The target is a DUF6922 domain-containing protein from Chloroflexota.

Target sequence: MNDENRLPKSAYRYFWEIDPAQLDVSAHPRYVIERLLEYGDFPELRWLFRRFPREQIVDTLKRSRQLSRRRAAFWALYFDVPSHSVRCLQKPFHQQRDAIWPY

Starting minibinder: MSYKEYFKDPEAKQELFEGALYQVKSEKRKGNPFTPEIIKKIAKYLKKKYPNIQTEEDAKEMVKLFSN

Computed backbone of the complex, before any changes:
Amino acid sequence: MNDENRLPKSAYRYFWEIDPAQLDVSAHPRYVIERLLEYGDFPELRWLFRRFPREQIVDTLKRSRQLSRRRAAFWALYFDVPSHSVRCLQKPFHQQRDAIWPY
Amino acid sequence: MSYKEYFKDPEAKQELFEGALYQVKSEKRKGNPFTPEIIKKIAKYLKKKYPNIQTEEDAKEMVKLFSN
């Protein structure tokens, strides 16, 4: 009954693992935010920014490992966060270990 | 390729998003407030440059979203 706890119908196509009509948005905020940051078109992004506090969206952006580099870079620029703070944009540390790996 | 096919193409969609954000950031660097006139100016430019935008109103909504 509460529309704020359900995805808008235009977003259903982005949630193929589950029944999107039954998803409780408040119970799975990180999953919803991640998916819409990666795949959302304009109407879903407008809903996303109204539904969640900006700080929660930014925290999800920083911590996510599920975003493509291009989308993560776009959102980092939009939110004015440094790329070092965004996990999907961080340089892998094991590059420095390739030189000492014996096999 | 039709306008509808562009909206389904994830690369074309991402190029539009990046172009819109670039215009918004450019106006911010100039110190310009996002009045209805500035939003319309940017929206007209985006609609001309990216043929996959169907209406000027769609472009205005995108500029409003990215300017916040």

All structures and effects described here are model predictions, and none has been checked by experiment.

## Round 1

With phenylalanine in place of the binder's Gln14, serine in place of Asp58 and glutamine in place of Asn68, predicted affinity is essentially unchanged. Phe14 trades a hydrogen bond to target Arg71 for packing against Arg71 and Phe74, and still lies against Arg70. Binder Glu11 gains salt bridges to both arginines, but binder Phe17 leaves Arg71, and the backbone hydrogen bonds from binder positions 65 and 68 to target Tyr78 disappear. Position 58 only grazes target Phe42 either way. Gains and losses may cancel, and the starting sequence remains the working design.

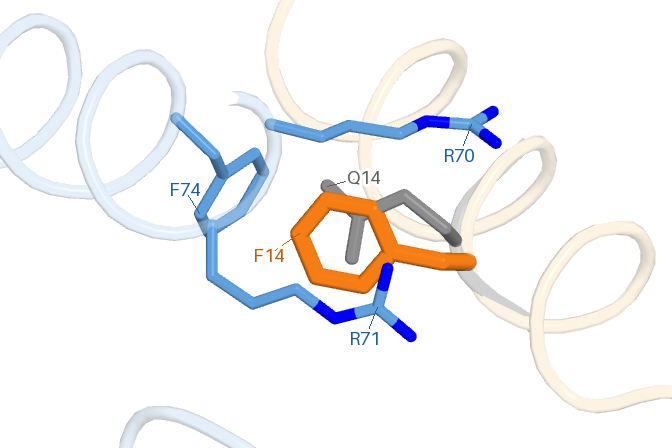
Phenylalanine in place of Gln14 near target Arg70, Arg71 and Phe74, with the old side chain gray, the new one orange and target residues blue. In every panel, a dashed line is a polar contact in that particular model; the discussion ignores those that don't recur across predictions.

## Round 2

Histidine in place of Glu18 and isoleucine in place of Phe66 make predicted binding far weaker. The variant has no reliable placement on the target, so only the old contacts offer clues. Binder Glu18 forms a salt bridge with target Arg70, which histidine cannot reproduce. Binder Phe66, on helix 4, rests against the target's aromatic Phe74, Trp75 and Tyr78, where a shorter, branched side chain may fit poorly.

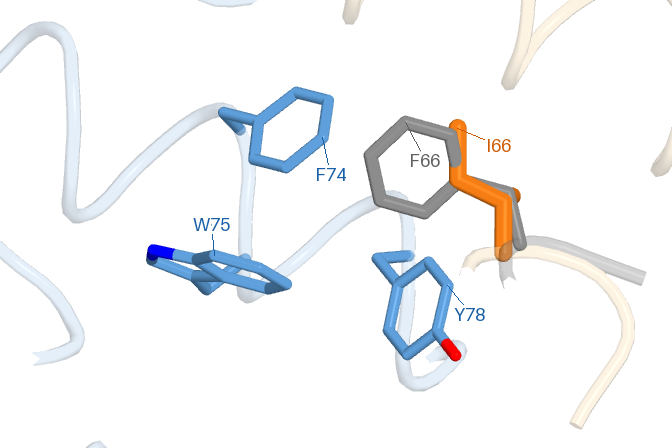
Isoleucine in place of Phe66, with target Phe74, Trp75 and Tyr78.

## Round 3

Tryptophan in place of Lys25, phenylalanine in place of Met62 and glutamine in place of Asn68 are expected to hurt badly. The binding mode becomes uncertain. Binder Lys25 lies along target Leu77, hydrogen-bonds to its backbone and pairs with Asp80, and tryptophan has no charge to offer that aspartate. A rigid ring might also fit target Phe42 less well than the flexible Met62 does.

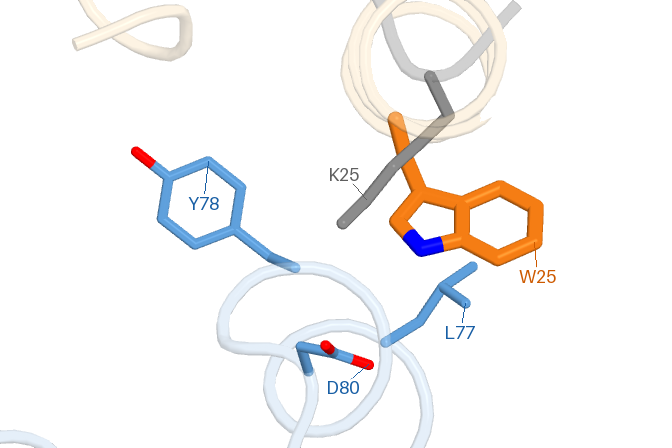
Tryptophan in place of Lys25, with target Leu77, Tyr78 and Asp80.

## Round 4

Given leucine in place of Phe7, tyrosine in place of Phe66 and serine in place of Asn68, predicted affinity decreases sharply. No trustworthy complex emerges. Tyrosine keeps the ring at binder position 66 but adds a hydroxyl, which could be costly to bury among the target's aromatics. Binder Phe7 has no lasting target contact here, and Asn68 bonds to target Tyr78 through its backbone, so the effects of those mutations are harder to read.

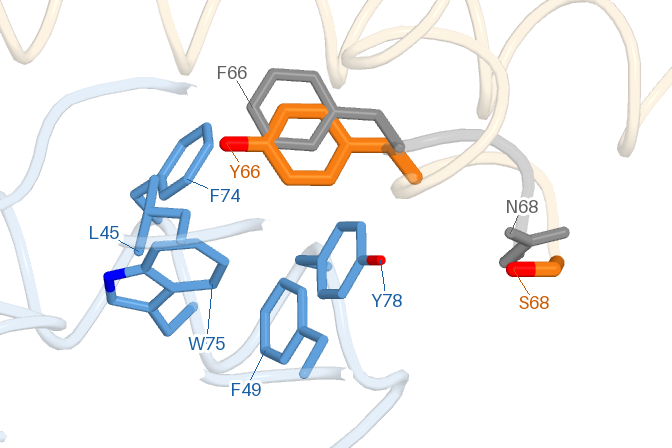
Tyrosine in place of Phe66 and serine in place of Asn68, with target Leu45, Phe49, Phe74, Trp75 and Tyr78.

## Round 5

Leucine in place of Glu11, aspartate in place of Glu61 and tryptophan in place of Phe66 leave predicted binding much weaker. The model cannot settle on a position for the binder. Tryptophan may be too bulky for the space Phe66 fills, and aspartate shortens a side chain that leans on target Phe42. Binder Glu11 only brushes target Arg70 in the working design.

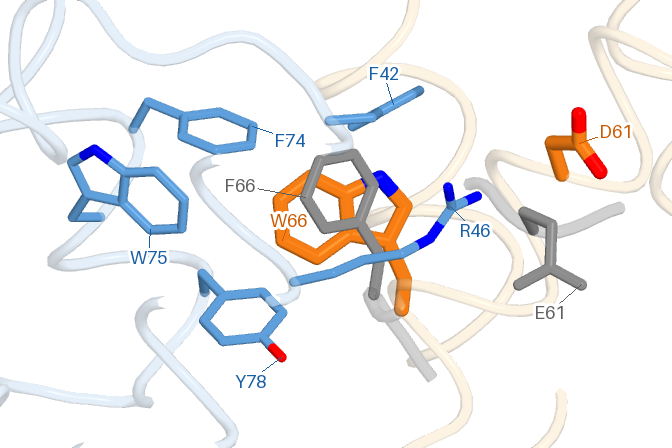
Tryptophan in place of Phe66 and aspartate in place of Glu61, with target Phe42, Arg46, Phe74, Trp75 and Tyr78.

## Round 6

Aspartate in place of Glu11, serine in place of Lys13 and serine in place of Phe66 bring a large decrease in predicted affinity. The docking is again unreliable. Serine is too small and polar to cover the target's aromatic patch as Phe66 does. Binder Lys13, which rests against target Asp41, also loses its reach and charge, and this may contribute.

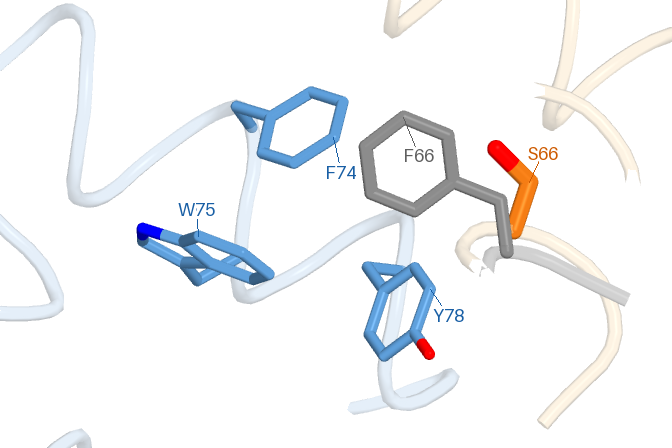
Serine in place of Phe66, with target Phe74, Trp75 and Tyr78.

## Round 7

With glutamate in place of Lys13 and valine in place of Met62, predicted binding is far weaker. No clear arrangement of the two chains results, although binder Phe66 is intact. Glutamate would put a negative charge beside target Asp41, while valine may be too short to reach target Phe42. Either could be responsible.

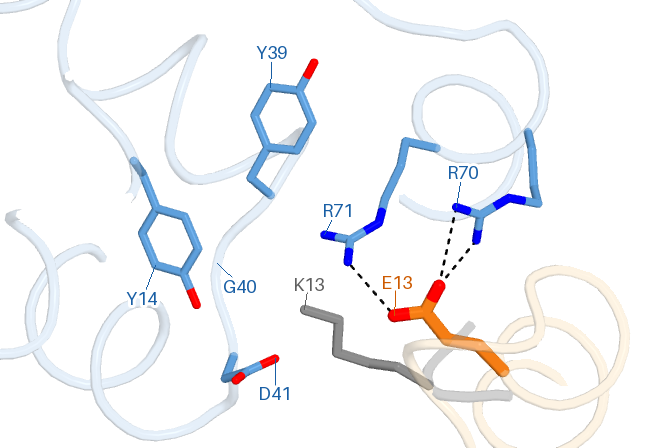
Glutamate in place of Lys13, with target residues including Tyr39, Asp41 and Arg71.

## Round 8

Tyrosine in place of Glu61, isoleucine in place of Phe66 and tyrosine in place of Asn68 are expected to hurt greatly. The complex is too uncertain to read new contacts from. Isoleucine at binder position 66 is the mutation shared with round 2, which raises suspicion about it, but the added tyrosines could also crowd target Phe42 and Tyr78.

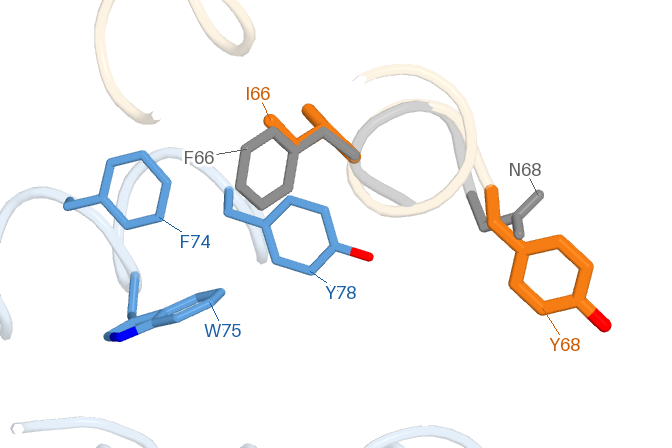
Isoleucine in place of Phe66 and tyrosine in place of Asn68, laid onto the earlier design's pose beside target Phe74, Trp75 and Tyr78.

## Round 9

Predicted affinity decreases with asparagine in place of Gln14, leucine in place of Glu15 and arginine in place of Lys25. The contacts do not explain why. Asn14 keeps the interactions with target Arg70 and Arg71, Arg25 keeps those with Leu77 and Asp80, and position 15 stays peripheral. Binder Glu11 even gains a salt bridge to Arg70. Preserving the types of contact does not guarantee an equally good fit.

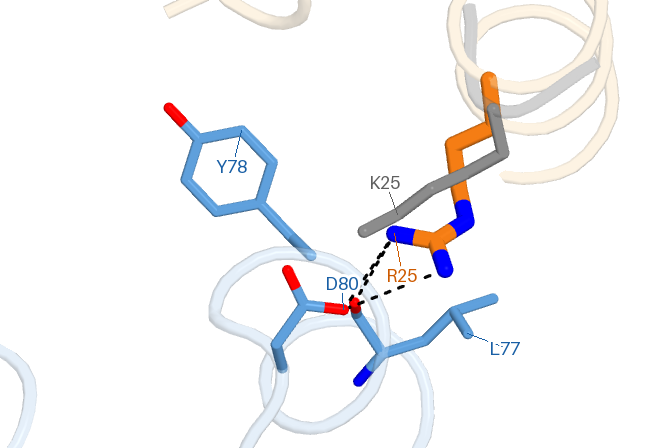
Arginine in place of Lys25, with target Leu77, Tyr78 and Asp80.

## Round 10

Tyrosine in place of Glu15, methionine in place of Leu65 and tyrosine in place of Phe66 give much weaker predicted binding. The binder finds no convincing seat. Its Leu65 fits against the target's nonpolar Phe42, Leu45 and Phe49, right beside the patch that Phe66 covers. Reshaping both neighbors may unsettle helix 4, even though the substitutions look conservative.

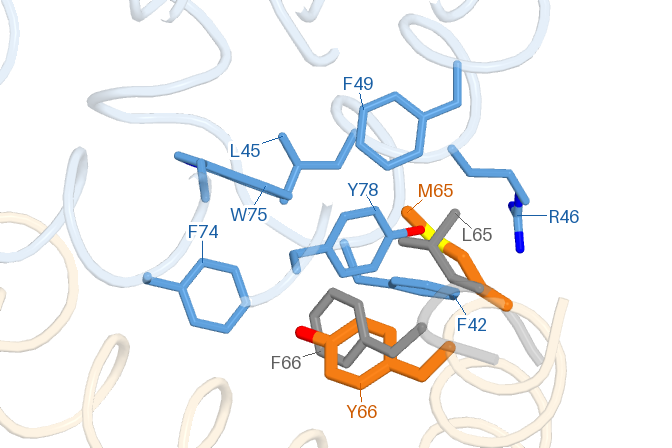
Methionine in place of Leu65 and tyrosine in place of Phe66, with target residues including Phe42, Leu45, Phe49, Phe74 and Tyr78.

## Round 11

With alanine in place of Glu15 and glutamine in place of Asn68, predicted affinity increases. The contacts at these positions offer little explanation: Ala15 hardly meets target Arg70, just like the glutamate, and Gln68 keeps the backbone hydrogen bond to target Tyr78. Alanine favors helices and might steady the binder's helix 2, but neither mutation is tested alone. Both are carried forward in the new working design.

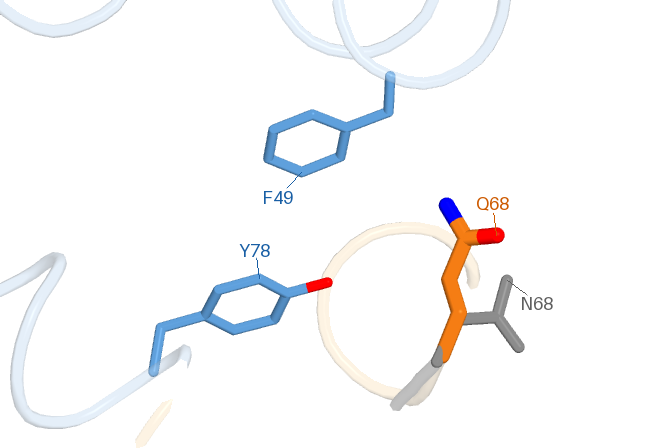
Glutamine in place of Asn68, with target Phe49 and Tyr78.

## Round 12

Histidine in place of Asp58 and glycine in place of Leu65 are expected to hurt severely. The model no longer places the binder with any certainty. In the working design, Asp58 rests on target Phe42, and Leu65 touches Phe42, Leu45, Arg46 and Phe49. Glycine removes that leucine side chain entirely and tends to loosen helices, making it the likelier cause.

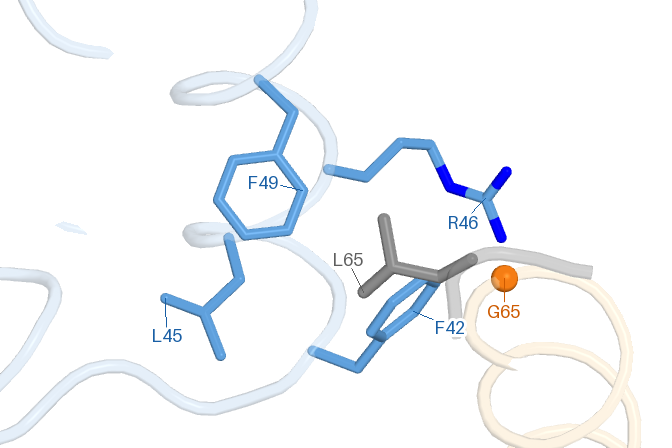
Glycine in place of Leu65, with target Phe42, Leu45, Arg46 and Phe49.

## Round 13

Aspartate in place of Glu11, glutamate in place of Gln14 and valine in place of Phe66 make predicted affinity decrease steeply. No dependable binding mode is found. Glutamate might seem a good partner for target Arg70 and Arg71, which binder Gln14 contacts. Any benefit is impossible to judge, however, because valine probably leaves much of the target's aromatic patch uncovered.

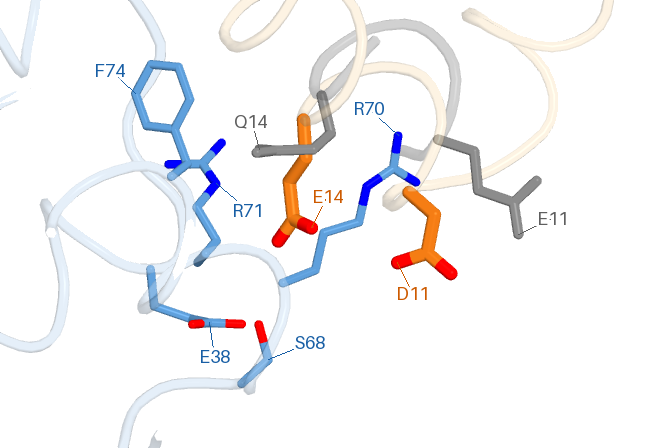
Glutamate in place of Gln14 and aspartate in place of Glu11, laid onto the earlier design's pose near target Arg70, Arg71 and Phe74.

## Round 14

With arginine in place of Lys13 and serine in place of Phe17, predicted binding is much weaker. Binder Lys13 hydrogen-bonds to the backbone of target Tyr39 and lies against Asp41, close to the like-charged Arg71. Arg13 instead forms a salt bridge with Asp41, which looks favorable. But whereas Phe17 spans target Asp41, Leu45, Arg71 and Phe74, Ser17 reaches only Phe74. That lost packing probably outweighs the new charge pair.

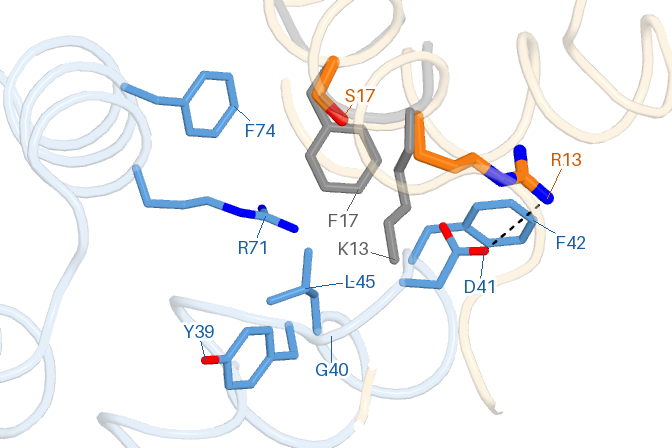
Serine in place of Phe17 and arginine in place of Lys13, with target residues including Asp41, Leu45, Arg71 and Phe74.

## Round 15

Tyrosine in place of Phe7, glutamate in place of Ala15 and glycine in place of Ala20 are expected to hurt a great deal. The binder's position becomes ill-defined. Its Phe7 touches target Tyr39 in the working design, and a hydroxyl could disturb that contact. Binder Ala20 has no persistent target partner, but glycine there, together with the loss of Ala15, may destabilize helix 2.

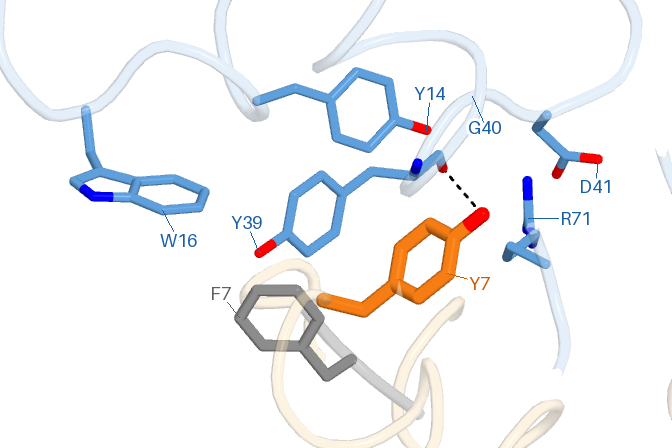
Tyrosine in place of Phe7, with target residues including Tyr14, Trp16 and Tyr39.

## Round 16

Predicted affinity decreases heavily with arginine in place of Lys13, serine in place of Glu61 and methionine in place of Phe66. The resulting complex is doubtful. Binder Glu61 lies on target Phe42 and now also pairs with Arg46, which serine cannot do. Methionine is hydrophobic but lacks the flat face of Phe66. Arg13 still allowed a defined complex in round 14, so the helix 4 mutations are the more plausible causes.

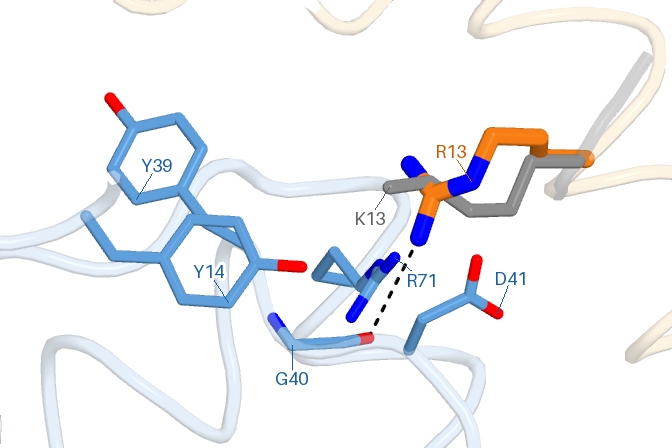
Arginine in place of Lys13, with target residues including Tyr39, Asp41 and Arg71.

## Round 17

Isoleucine in place of Phe34, tyrosine in place of Gln54 and glutamate in place of Lys64 make predicted binding stronger. None of the old residues holds a lasting contact with the target, nor do Ile34 and Glu64. Tyr54, however, reaches from a binder loop to lie against target Asp41 and Phe42 and hydrogen-bond to Asp41. Binder Lys13 also forms a salt bridge with Asp41, giving up its bond to the Tyr39 backbone and its closeness to Arg71. Tyr54 is the likeliest contributor, though it is not isolated. All three mutations join the working design.

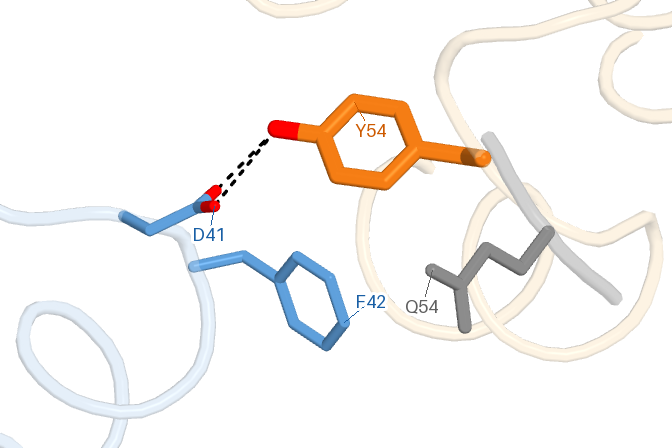
Tyrosine in place of Gln54, with target Asp41 and Phe42.

## Round 18

Glutamate in place of Lys4, phenylalanine in place of Gln14 and arginine in place of Lys44 make predicted binding far weaker. Binder positions 4 and 44 stay clear of the interface. As in round 1, Phe14 lies against target Arg70, Arg71 and Phe74, loses the hydrogen bond to Arg71, and appears to displace binder Phe17 from that arginine. Binder Glu11 gains bonds to both arginines and Glu18 meets Phe74, but Tyr54 loses its hold on target Asp41. Round 1 had no Tyr54 to lose, which might explain the different outcomes.

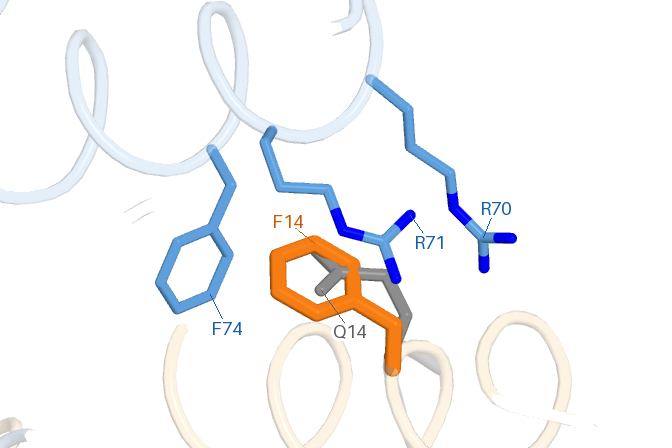
Phenylalanine in place of Gln14, with target Arg70, Arg71 and Phe74.

## What the predictions favor

The best design is that of round 17, with Ala15, Ile34, Tyr54, Glu64 and Gln68. Its interface is modelled with confidence, and its predicted binding is far stronger than that of the starting design.

Final sequence: MSYKEYFKDPEAKQALFEGALYQVKSEKRKGNPITPEIIKKIAKYLKKKYPNIYTEEDAKEMVELFSQ

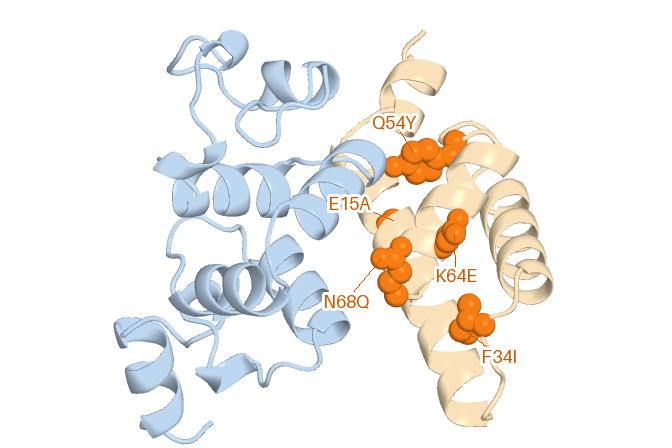
The final complex, with the target pale blue, the binder pale orange and side chains that differ from the start as orange spheres.

The predictions favor a hydrophobic center supplied by binder helices 2 and 4. Phe17 covers target Leu45 and Phe74, Leu21 meets Phe74, Leu77 and Tyr78, Met62 and Leu65 gather around Phe42, and Phe66 sits against Phe74, Trp75 and Tyr78. Every variant replacing Phe66 is predicted to bind far more weakly, whether the substitute is smaller, larger or aromatic, although each also carries other mutations.

Around that center, the predictions favor complementary polar groups. Binder Lys13 and Tyr54 engage target Asp41, Gln14 bonds to Arg71, Glu18 pairs with Arg70, Lys25 with Asp80 and Glu61 with Arg46, while the backbone of Gln68 bonds to Tyr78. They argue against shrinking the hydrophobic anchors, putting glycine in the contact helices, placing negative charge beside Asp41, or adding bulk at binder position 14 once Tyr54 is present. The predicted gains come from changes at the edges that leave the center intact.